The target is a bacterial PemK/MazF family toxin from a type II toxin-antitoxin system.

Target sequence: MRHPPRIESGQVWFVDFDPVRGREQGKDRPALVVSSRFHLDLTMRRLICVLPLTSVERVGWIHRVHAGSGGGWVITEQIRTVSAERFRRYAPEIQLSAAELNDVRHVVAQMLII

Starting minibinder sequence: NTYKELLKLYQEKLKEFQRQLEEVRKEQKENGKTEFSNSMESALLGWIEHQELMVEFLEEQIKKQ

Modelled complex:
Amino acid sequence: MRHPPRIESGQVWFVDFDPVRGREQGKDRPALVVSSRFHLDLTMRRLICVLPLTSVERVGWIHRVHAGSGGGWVITEQIRTVSAERFRRYAPEIQLSAAELNDVRHVVAQMLII
Amino acid sequence: NTYKELLKLYQEKLKEFQRQLEEVRKEQKENGKTEFSNSMESALLGWIEHQELMVEFLEEQIKKQ
């Protein structure tokens, strides 16, 4: 039996975004944890930066990084900082490759202090 | 105090991102919205949110000291 993991950089979790805003009918969405180890430790894993994943392809758009097999694409311009309480389920079935993670972090680093 | 130093950095970054957002929105108003400027605006709004939440968190930690 696997124990639930700690929230760590590079993981994909299903996260509850903006449920009160009426856009999503209570559905959780997969999101990539992009917080550095430093930021996770600093906030005691209470505030976590994430990028949502989408199944909608947008050919040639530089702000979409492929999220491995079955994960769709990372929407790199839609950074959110959310409470750990919004994290619903770890998704180990969605794994970005090292190259994919590097691409995400490179794009994010151009615009983020981590 | 490390929390106080970090708080200052996040506050400075918040002001800088707010300035950049105003510049993007001014450009959009004068020259029209593009996919790239909309993406920049989206990213800046997300980073402003991050700085605001980190400021709030750090202020809370300092009060606990």
């Amino acid at each position: 039996m696997r124990h639930p993991p700690r929230i760590e950089s590079g993981q994909v979790w299903f996260v509850d975004f903006d449920p009160v805003r009426g856009r999503e009918q209570g559905k959780d969405r997969p999101a990539l944890v992009v917080s550095s180890r430093f930021h996770l430790d600093l906030t005691m894993r209470r505030l976590i930066c994430v990028l949502p994943l989408t199944s909608v392809e947008r050919v040639g758009w530089i702000h979409r990084v492929h999220a491995g097999s079955g994960g769709g694409w990372v929407i790199t311009e839609q950074i959110r900082t959310v409470s750990a309480e919004r994290f619903r389920r770890y998704a180990p079935e969605i794994q970005l490759s090292a190259a994919e993670l590097n691409d995400v972090r490179h794009v994010v680093a151009q615009m983020l202090i981590i | 105090n490390t929390y106080k130093e970090l708080l200052k950095l996040y506050q400075e970054k918040l002001k800088e991102f707010q300035r950049q957002l105003e510049e993007v929105r001014k450009e959009q108003k004068e020259n029209g919205k593009t996919e790239f400027s909309n993406s920049m605006e989206s990213a800046l709004l997300g980073w402003i949110e991050h700085q605001e939440l980190m400021v709030e968190f750090l202020e809370e930690q300092i009060k606990k000291q």

Every structure here is computed, and every binding outcome is inferred from those structures rather than measured.

## Round 1: Positions 35, 36, 39 and 46

Given the binder mutations Glu35Asp, Phe36Trp, Ser39Met and Gly46Val, the model expects greatly diminished binding. Originally, Glu35 forms a salt bridge with target Arg58, Ser39 rests against target Glu77, and Gly46 grazes target Ile79. The variant cannot be placed reliably, so crowding at 39 or 46 is only a conjecture. The starting design remains the incumbent.

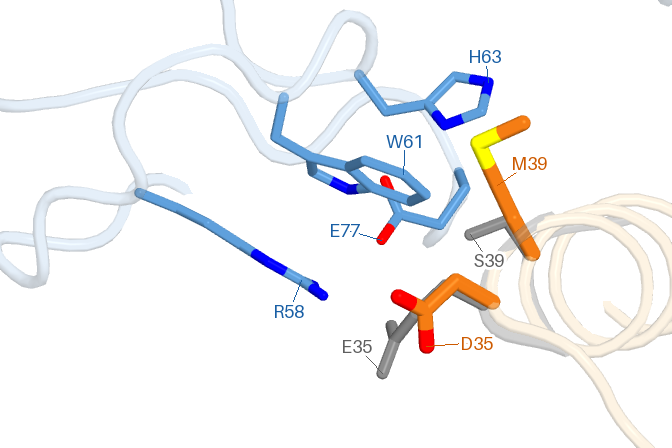
Ser39Met and Glu35Asp are overlaid on the earlier pose near target Arg58, Trp61, His63 and Glu77, with old side chains gray, new ones orange and target residues blue. Here and below, any dashes link polar atoms that lie close in one sampled model; a bond that most other predictions lack is treated as absent in the text.

## Round 2: Positions 35, 39, 47 and 57

In our computational screen, Glu35Ile, Ser39Glu, Trp47Lys and Phe57Trp are predicted to weaken binding. Trp47 covers the target's nonpolar Ile79, Val108, Met111 and Leu112, of which lysine keeps only Leu112. Trp57 loses target Leu42 and Leu47, while Glu39 brings like charge near target Glu77. Any of these could contribute.

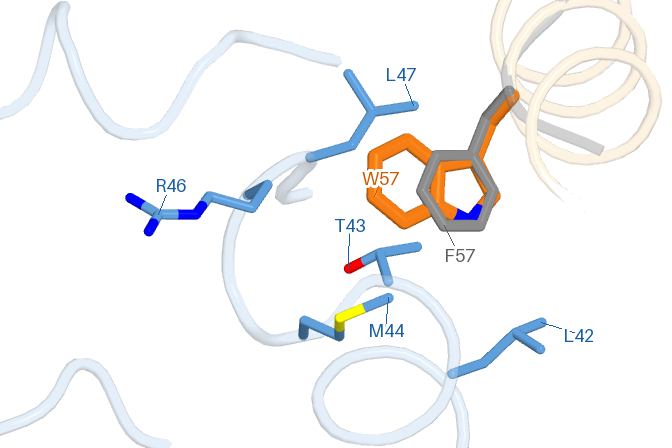
Phe57Trp is shown beside target Leu42, Thr43, Met44 and Leu47.

## Round 3: Positions 39, 46, 54 and 64

After Ser39Lys, Gly46Met, Met54Leu and Lys64His, predicted binding is far worse than the incumbent's. No dependable complex emerges to explain why. As in round 1, binder positions 39 and 46 both grow, which suggests limited room there.

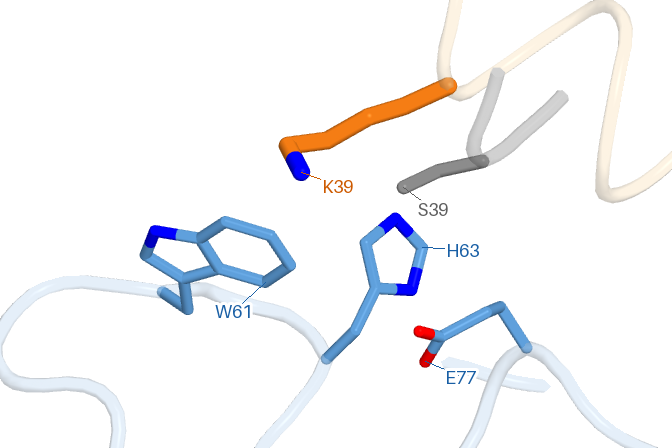
Ser39Lys is shown with target Trp61, His63 and Glu77.

## Round 4: Positions 17, 35, 36 and 43

Carrying Phe17Tyr, Glu35Lys, Phe36Asp and Ala43Leu, the design is expected to bind much like the incumbent, which stays. Leu43 preserves alanine's hydrogen bond to target Glu77, a link between backbones that needs no particular side chain. Lys35 replaces the bridge to target Arg58 with like charge, hinting that this pairing matters little.

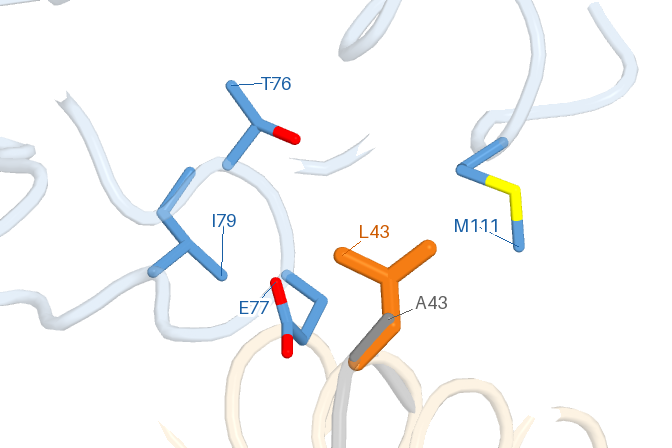
Ala43Leu appears among target Thr76, Glu77, Ile79 and Met111.

## Round 5: Positions 36 and 40

Relative to the incumbent, Phe36Trp and Met40Lys seem to favor complex formation in the model. Phe36 only brushes target Trp61, whereas the larger indole lies against target Ile62, His63 and Met111. Lys40 makes marginal contact with that methionine, and binder Ser39 gains a hydrogen bond to target His63. Broader packing is a plausible cause, though neither mutation is tested alone. Both are carried forward.

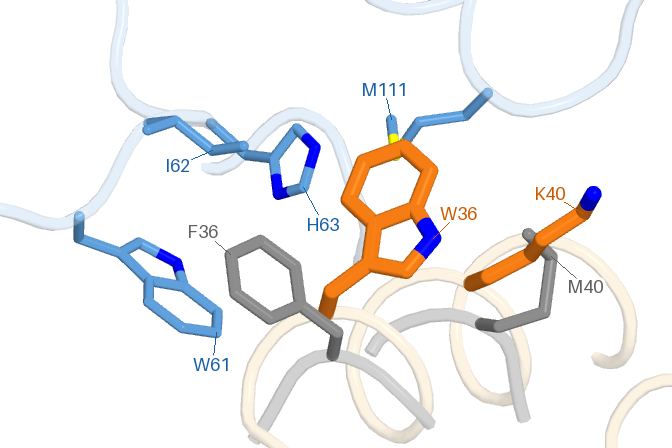
Phe36Trp and Met40Lys are shown with target Trp61, Ile62, His63 and Met111.

## Round 6: Positions 36 and 47

Given Trp36Leu and Trp47Met, the model expects essentially unaltered binding, and neither is kept. Leu36 only skims the target, and Met47 retains target Ile79 and Leu112 but loses Cys49 and Val108. New hydrogen bonds, including one from binder Gln20 to the backbone of target Ile113, may compensate.

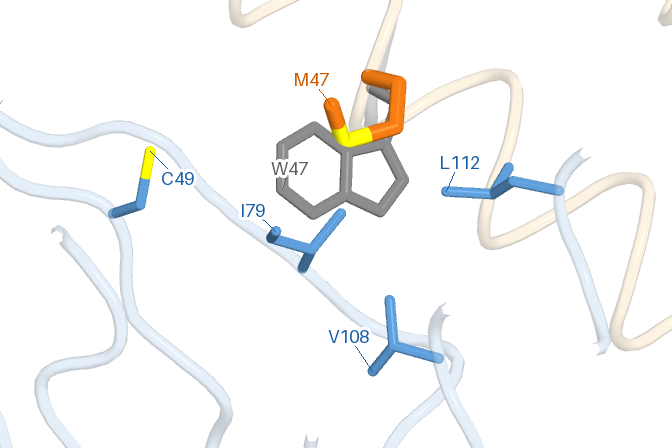
Trp47Met is shown facing target Cys49, Ile79, Val108 and Leu112.

## Round 7: Position 47

In our screen, Trp47Met alone is predicted to leave binding about unchanged. Methionine again holds target Ile79 and Leu112, and binder Gln20 again reaches target Ile113. A flexible hydrophobic side chain apparently serves this nonpolar patch about as well as a ring. The incumbent keeps Trp47.

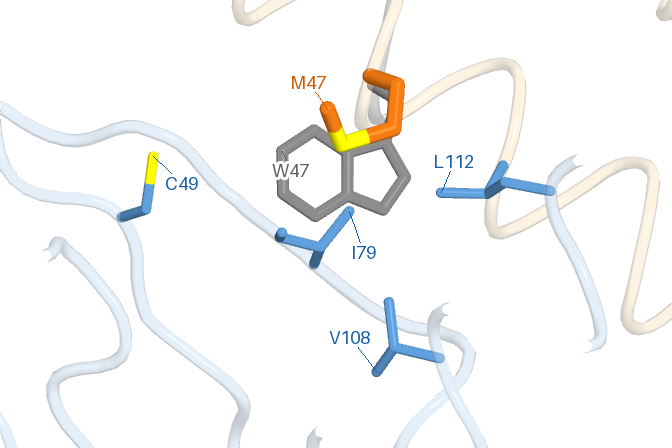
Trp47Met appears with target Cys49, Ile79, Val108 and Leu112.

## Round 8: Position 57

After Phe57Ser, computed binding is far worse than the incumbent's. The phenyl ring nestles among target Leu42, Thr43, Met44, Arg46 and Leu47, while serine scarcely reaches Leu47. This single mutation marks Phe57 as an anchor, probably because a small polar group cannot cover so much nonpolar surface.

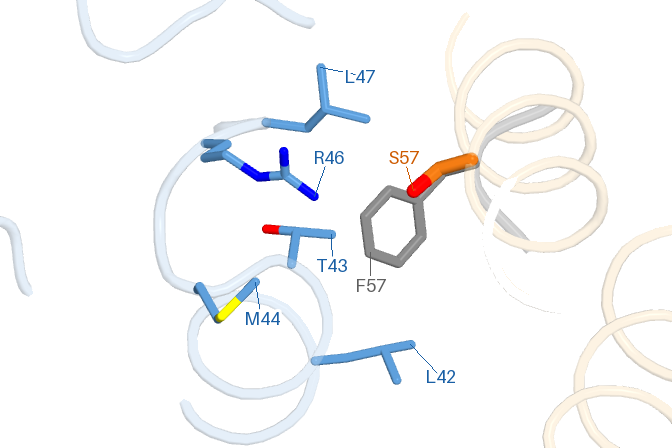
Phe57Ser appears among target Leu42, Thr43, Met44, Arg46 and Leu47.

## Round 9: Positions 42, 49, 57 and 60

Carrying Ser42Glu, Glu49Leu, Phe57Val and Glu60Asp, the design is predicted to be a much weaker binder. Valine, though hydrophobic, loses nearly all of Phe57's packing. The salt bridges from Glu49 to target Arg80 and from Glu60 to target Arg46 vanish, and Glu42 approaches the like charge of target Glu77. Losing the ring may suffice to explain the drop.

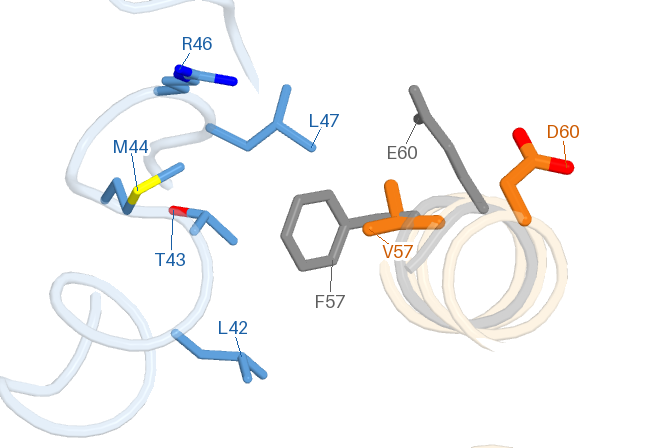
Phe57Val and Glu60Asp are shown near target Leu42, Met44, Arg46 and Leu47.

## Round 10: Position 61

Relative to the incumbent, Gln61Asn seems to disfavor the modelled complex. Glutamine lightly touches target Met44 and Arg46, and the shorter amide reaches only Met44. That hardly explains the result, although packing also shifts nearby: binder Leu53 and Met54 leave target Leu47, and binder Phe57 leaves target Leu42.

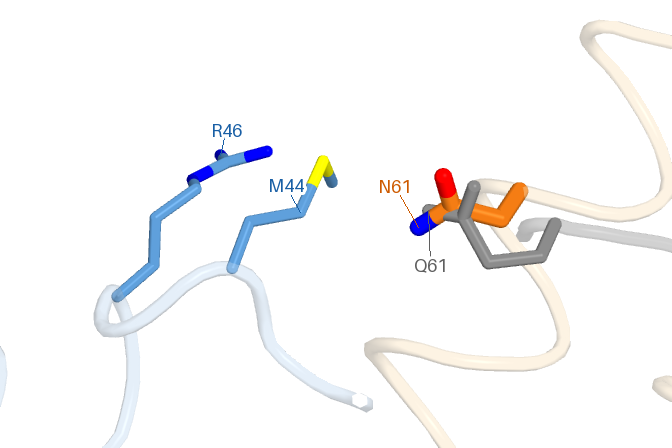
Gln61Asn is shown beside target Met44 and Arg46.

## Round 11: Position 35

Given Glu35Gln, the model expects about the same binding, so the incumbent stands. The neutral amide still leans on target Trp61 but gives up the salt bridge to target Arg58. As round 4 suggests, that charge pair appears dispensable.

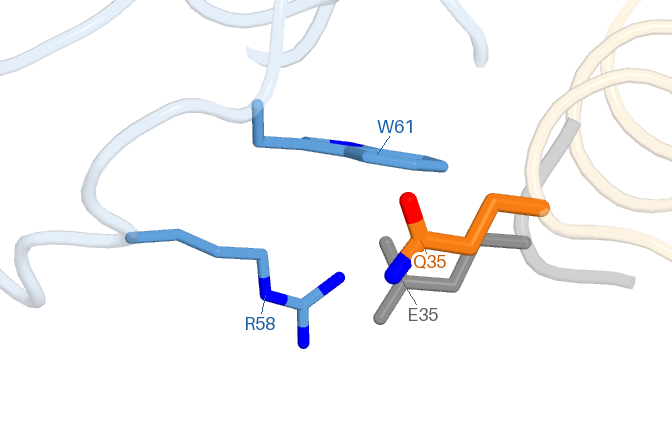
Glu35Gln appears with target Arg58 and Trp61.

## Round 12: Positions 16 and 42

In our screen, Glu16Asn and Ser42Ala are predicted to make little difference, and neither is adopted. Position 16 has no lasting target contact either way. Alanine lacks the hydroxyl that bonds to the backbone of target Glu77, so that bond seems to add little, perhaps because water can replace it.

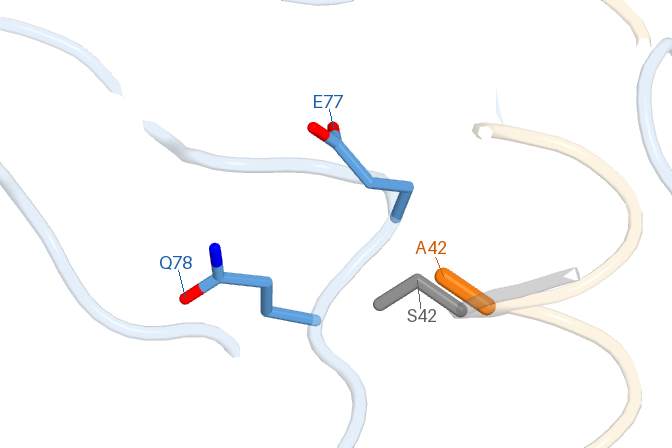
Ser42Ala is shown near target Glu77 and Gln78.

## Round 13: Position 39

After Ser39Ala, predicted binding is better than the incumbent's. Alanine gives up serine's hydrogen bond to target His63 yet still fits against His63 and Glu77. Meanwhile binder Trp36 reaches target Gln110, and binder Gln20 bonds to the backbone of target Ile113. A compact methyl group may let the helix settle without burying a hydroxyl. Ala39 joins the incumbent.

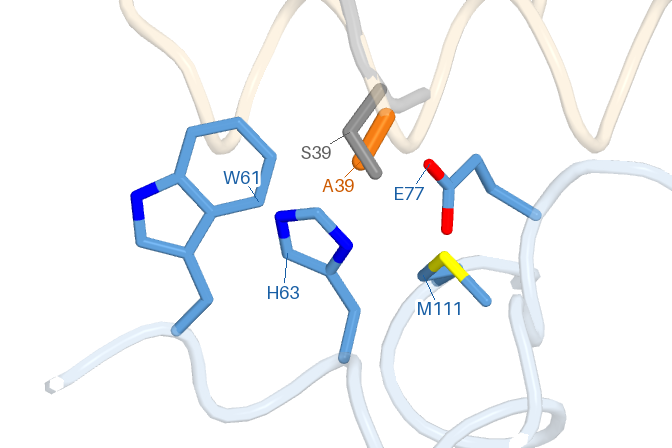
Ser39Ala appears among target Trp61, His63, Glu77 and Met111.

## Round 14: Positions 10, 53, 54 and 60

Carrying Tyr10Leu, Leu53Phe, Met54Glu and Glu60Ala, the design is expected to bind far more weakly. Glu54 takes over from binder Tyr10 in hydrogen bonding to target His39, but abandons methionine's packing against target Thr43 and Leu47. Phe53 also loses that leucine, and Ala60 cannot pair with target Arg46. Charge in a largely nonpolar patch is one likely cost among several.

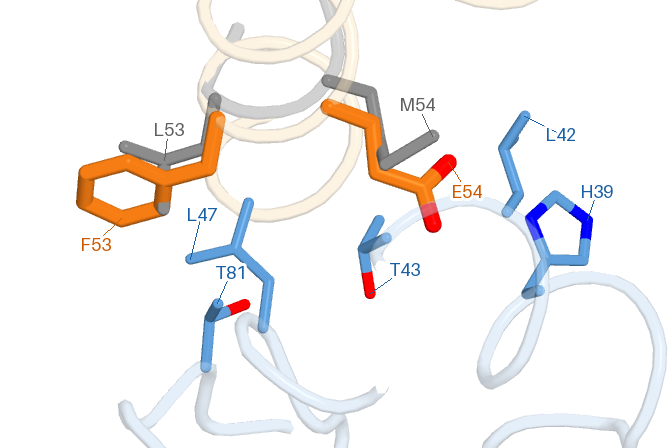
Met54Glu and Leu53Phe are shown with target His39, Thr43, Leu47 and Thr81.

## Round 15: Positions 17, 39, 49 and 57

Relative to the incumbent, Phe17Val, Ala39Val, Glu49Asp and Phe57Asn seem to disfavor the modelled complex strongly. Asn57 keeps only target Leu47 from the ring's broad footprint, and Val17 falls short of target Leu112. Val39 adds contact with target Met111. The result fits a need for the ring at 57 without isolating it.

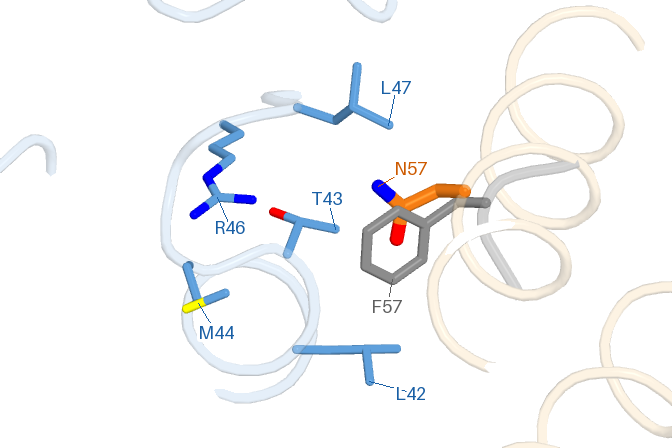
Phe57Asn appears beside target Leu42, Thr43, Met44, Arg46 and Leu47.

## Round 16: Positions 35 and 60

Given Glu35Phe and Glu60Asp, the model expects diminished binding. Phe35 stays against target Trp61 and His63 but cannot keep glutamate's hydrogen bond to the histidine. Asp60 retains its charge yet, one methylene shorter, loses the bridge to target Arg46. Either loss could be responsible.

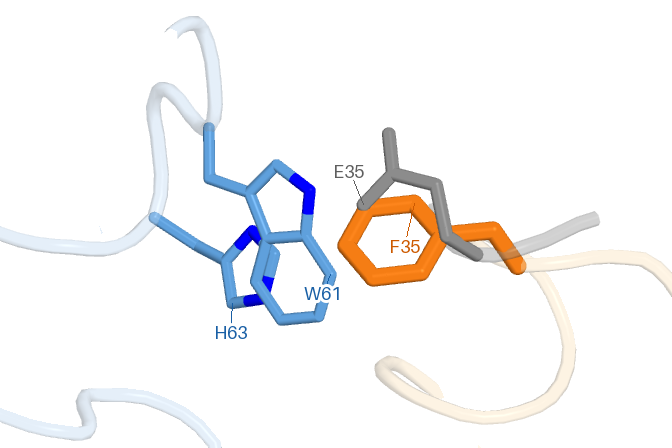
Glu35Phe is shown with target Trp61 and His63.

## Round 17: Position 58

In our screen, Leu58Phe is predicted to leave binding much as it is. The ring reaches target Leu42, whereas leucine has no stable target partner. An added contact, apparently peripheral, need not bring a gain, and the incumbent keeps Leu58.

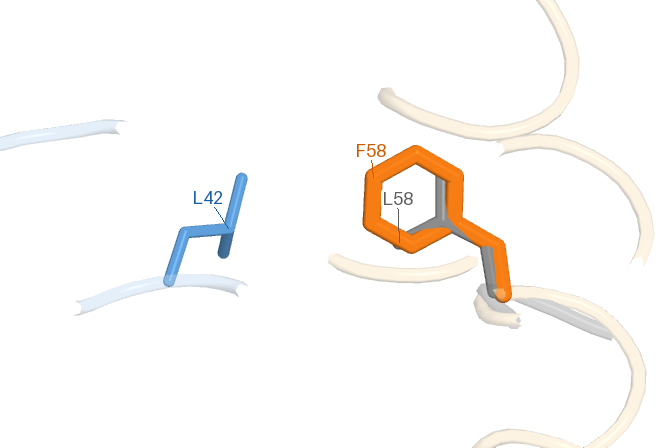
Leu58Phe appears next to target Leu42.

## Round 18: Positions 6, 20, 42 and 44

After Leu6Tyr, Gln20Leu, Ser42Thr and Leu44Ala, computed binding is better than the incumbent's. Tyr6 keeps target Leu42 and adds Phe38. Leu20 exchanges a hydrogen bond to target Ile113 for packing against target Leu112 and Ile114. Thr42 also drops a hydrogen bond while spanning target Glu77 and Gln78, and Ala44 withdraws from target Leu112. Wider nonpolar coverage may explain the gain, but the credit belongs to the set, and all four are carried forward.

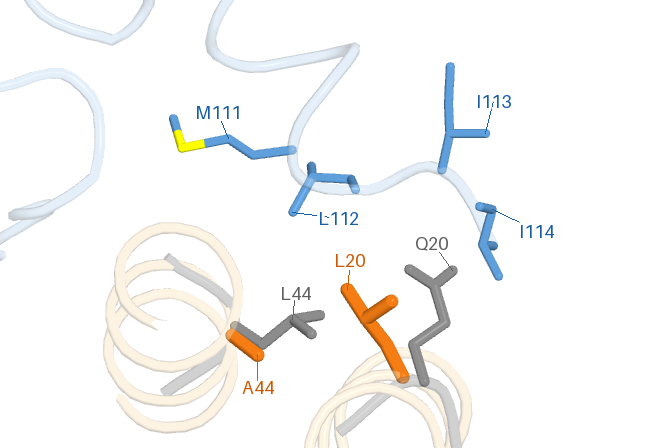
Gln20Leu and Leu44Ala are shown near target Met111, Leu112, Ile113 and Ile114.

## Round 19: Positions 12, 19, 35 and 65

Carrying Glu12Gly, Arg19Asp, Glu35Gln and Gln65Glu, the design is predicted to bind about as well as the incumbent, which stays. Binder positions 12, 19 and 65 make no persistent target contact before or after. Gln35 reproduces glutamate's packing against target Trp61 and its hydrogen bond to target His63.

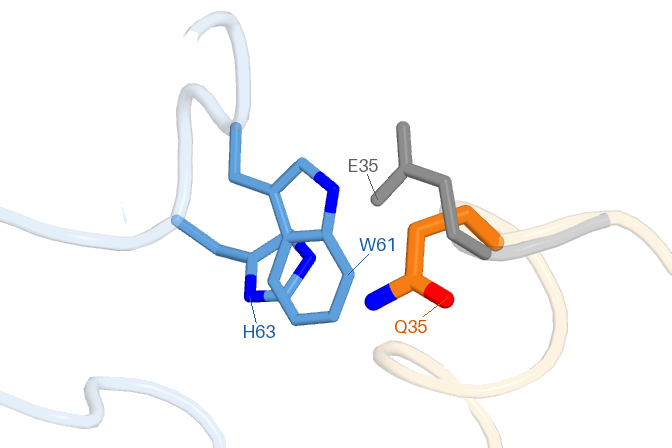
Glu35Gln appears beside target Trp61 and His63.

## What the target asks of a binder

The best design comes from round 18 and is predicted to bind far better than the start. It carries Leu6Tyr, Gln20Leu, Phe36Trp, Ser39Ala, Met40Lys, Ser42Thr and Leu44Ala.

Final sequence: NTYKEYLKLYQEKLKEFQRLLEEVRKEQKENGKTEWSNAKETAALGWIEHQELMVEFLEEQIKKQ

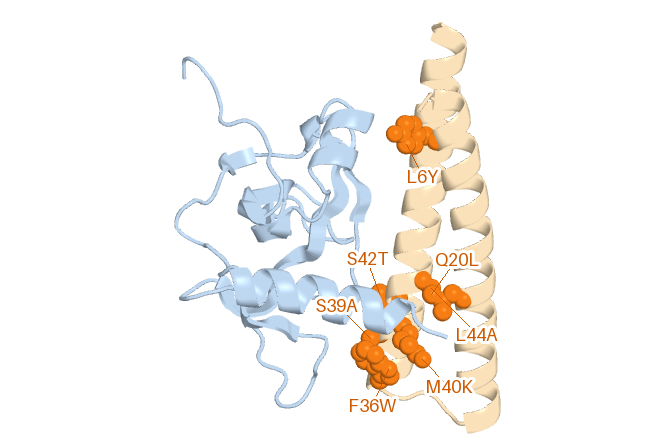
The final complex shows the target in pale blue and the binder in pale orange, with side chains that differ from the start as orange spheres.

The predictions favor a largely nonpolar face along the binder's second helix. The clearest preferences are phenylalanine at 57, against target Thr43 and Met44, alanine at 39, against target His63 and Glu77, and glutamine over asparagine at 61. Position 47 accepts tryptophan or methionine against target Ile79 and Leu112. Binder Ala43 and His50 supply hydrogen bonds to target Glu77 and Thr81 respectively, though the worth of those bonds is untested.

Grouped mutations also support Trp36 with Lys40 near target Met111, although leucine at 36 is tolerated alongside Met47. On the first helix, they support Tyr6 against target Phe38 and Leu20 against target Leu112 and Ile114. Position 35 appears to need no negative charge.

The predictions argue most firmly against a small side chain at 57. More tentatively, they discourage enlarging Gly46, putting bulk at 39, placing charge at 47 or 54, and shortening Glu60, although its salt bridge to target Arg46 does not persist in the final model.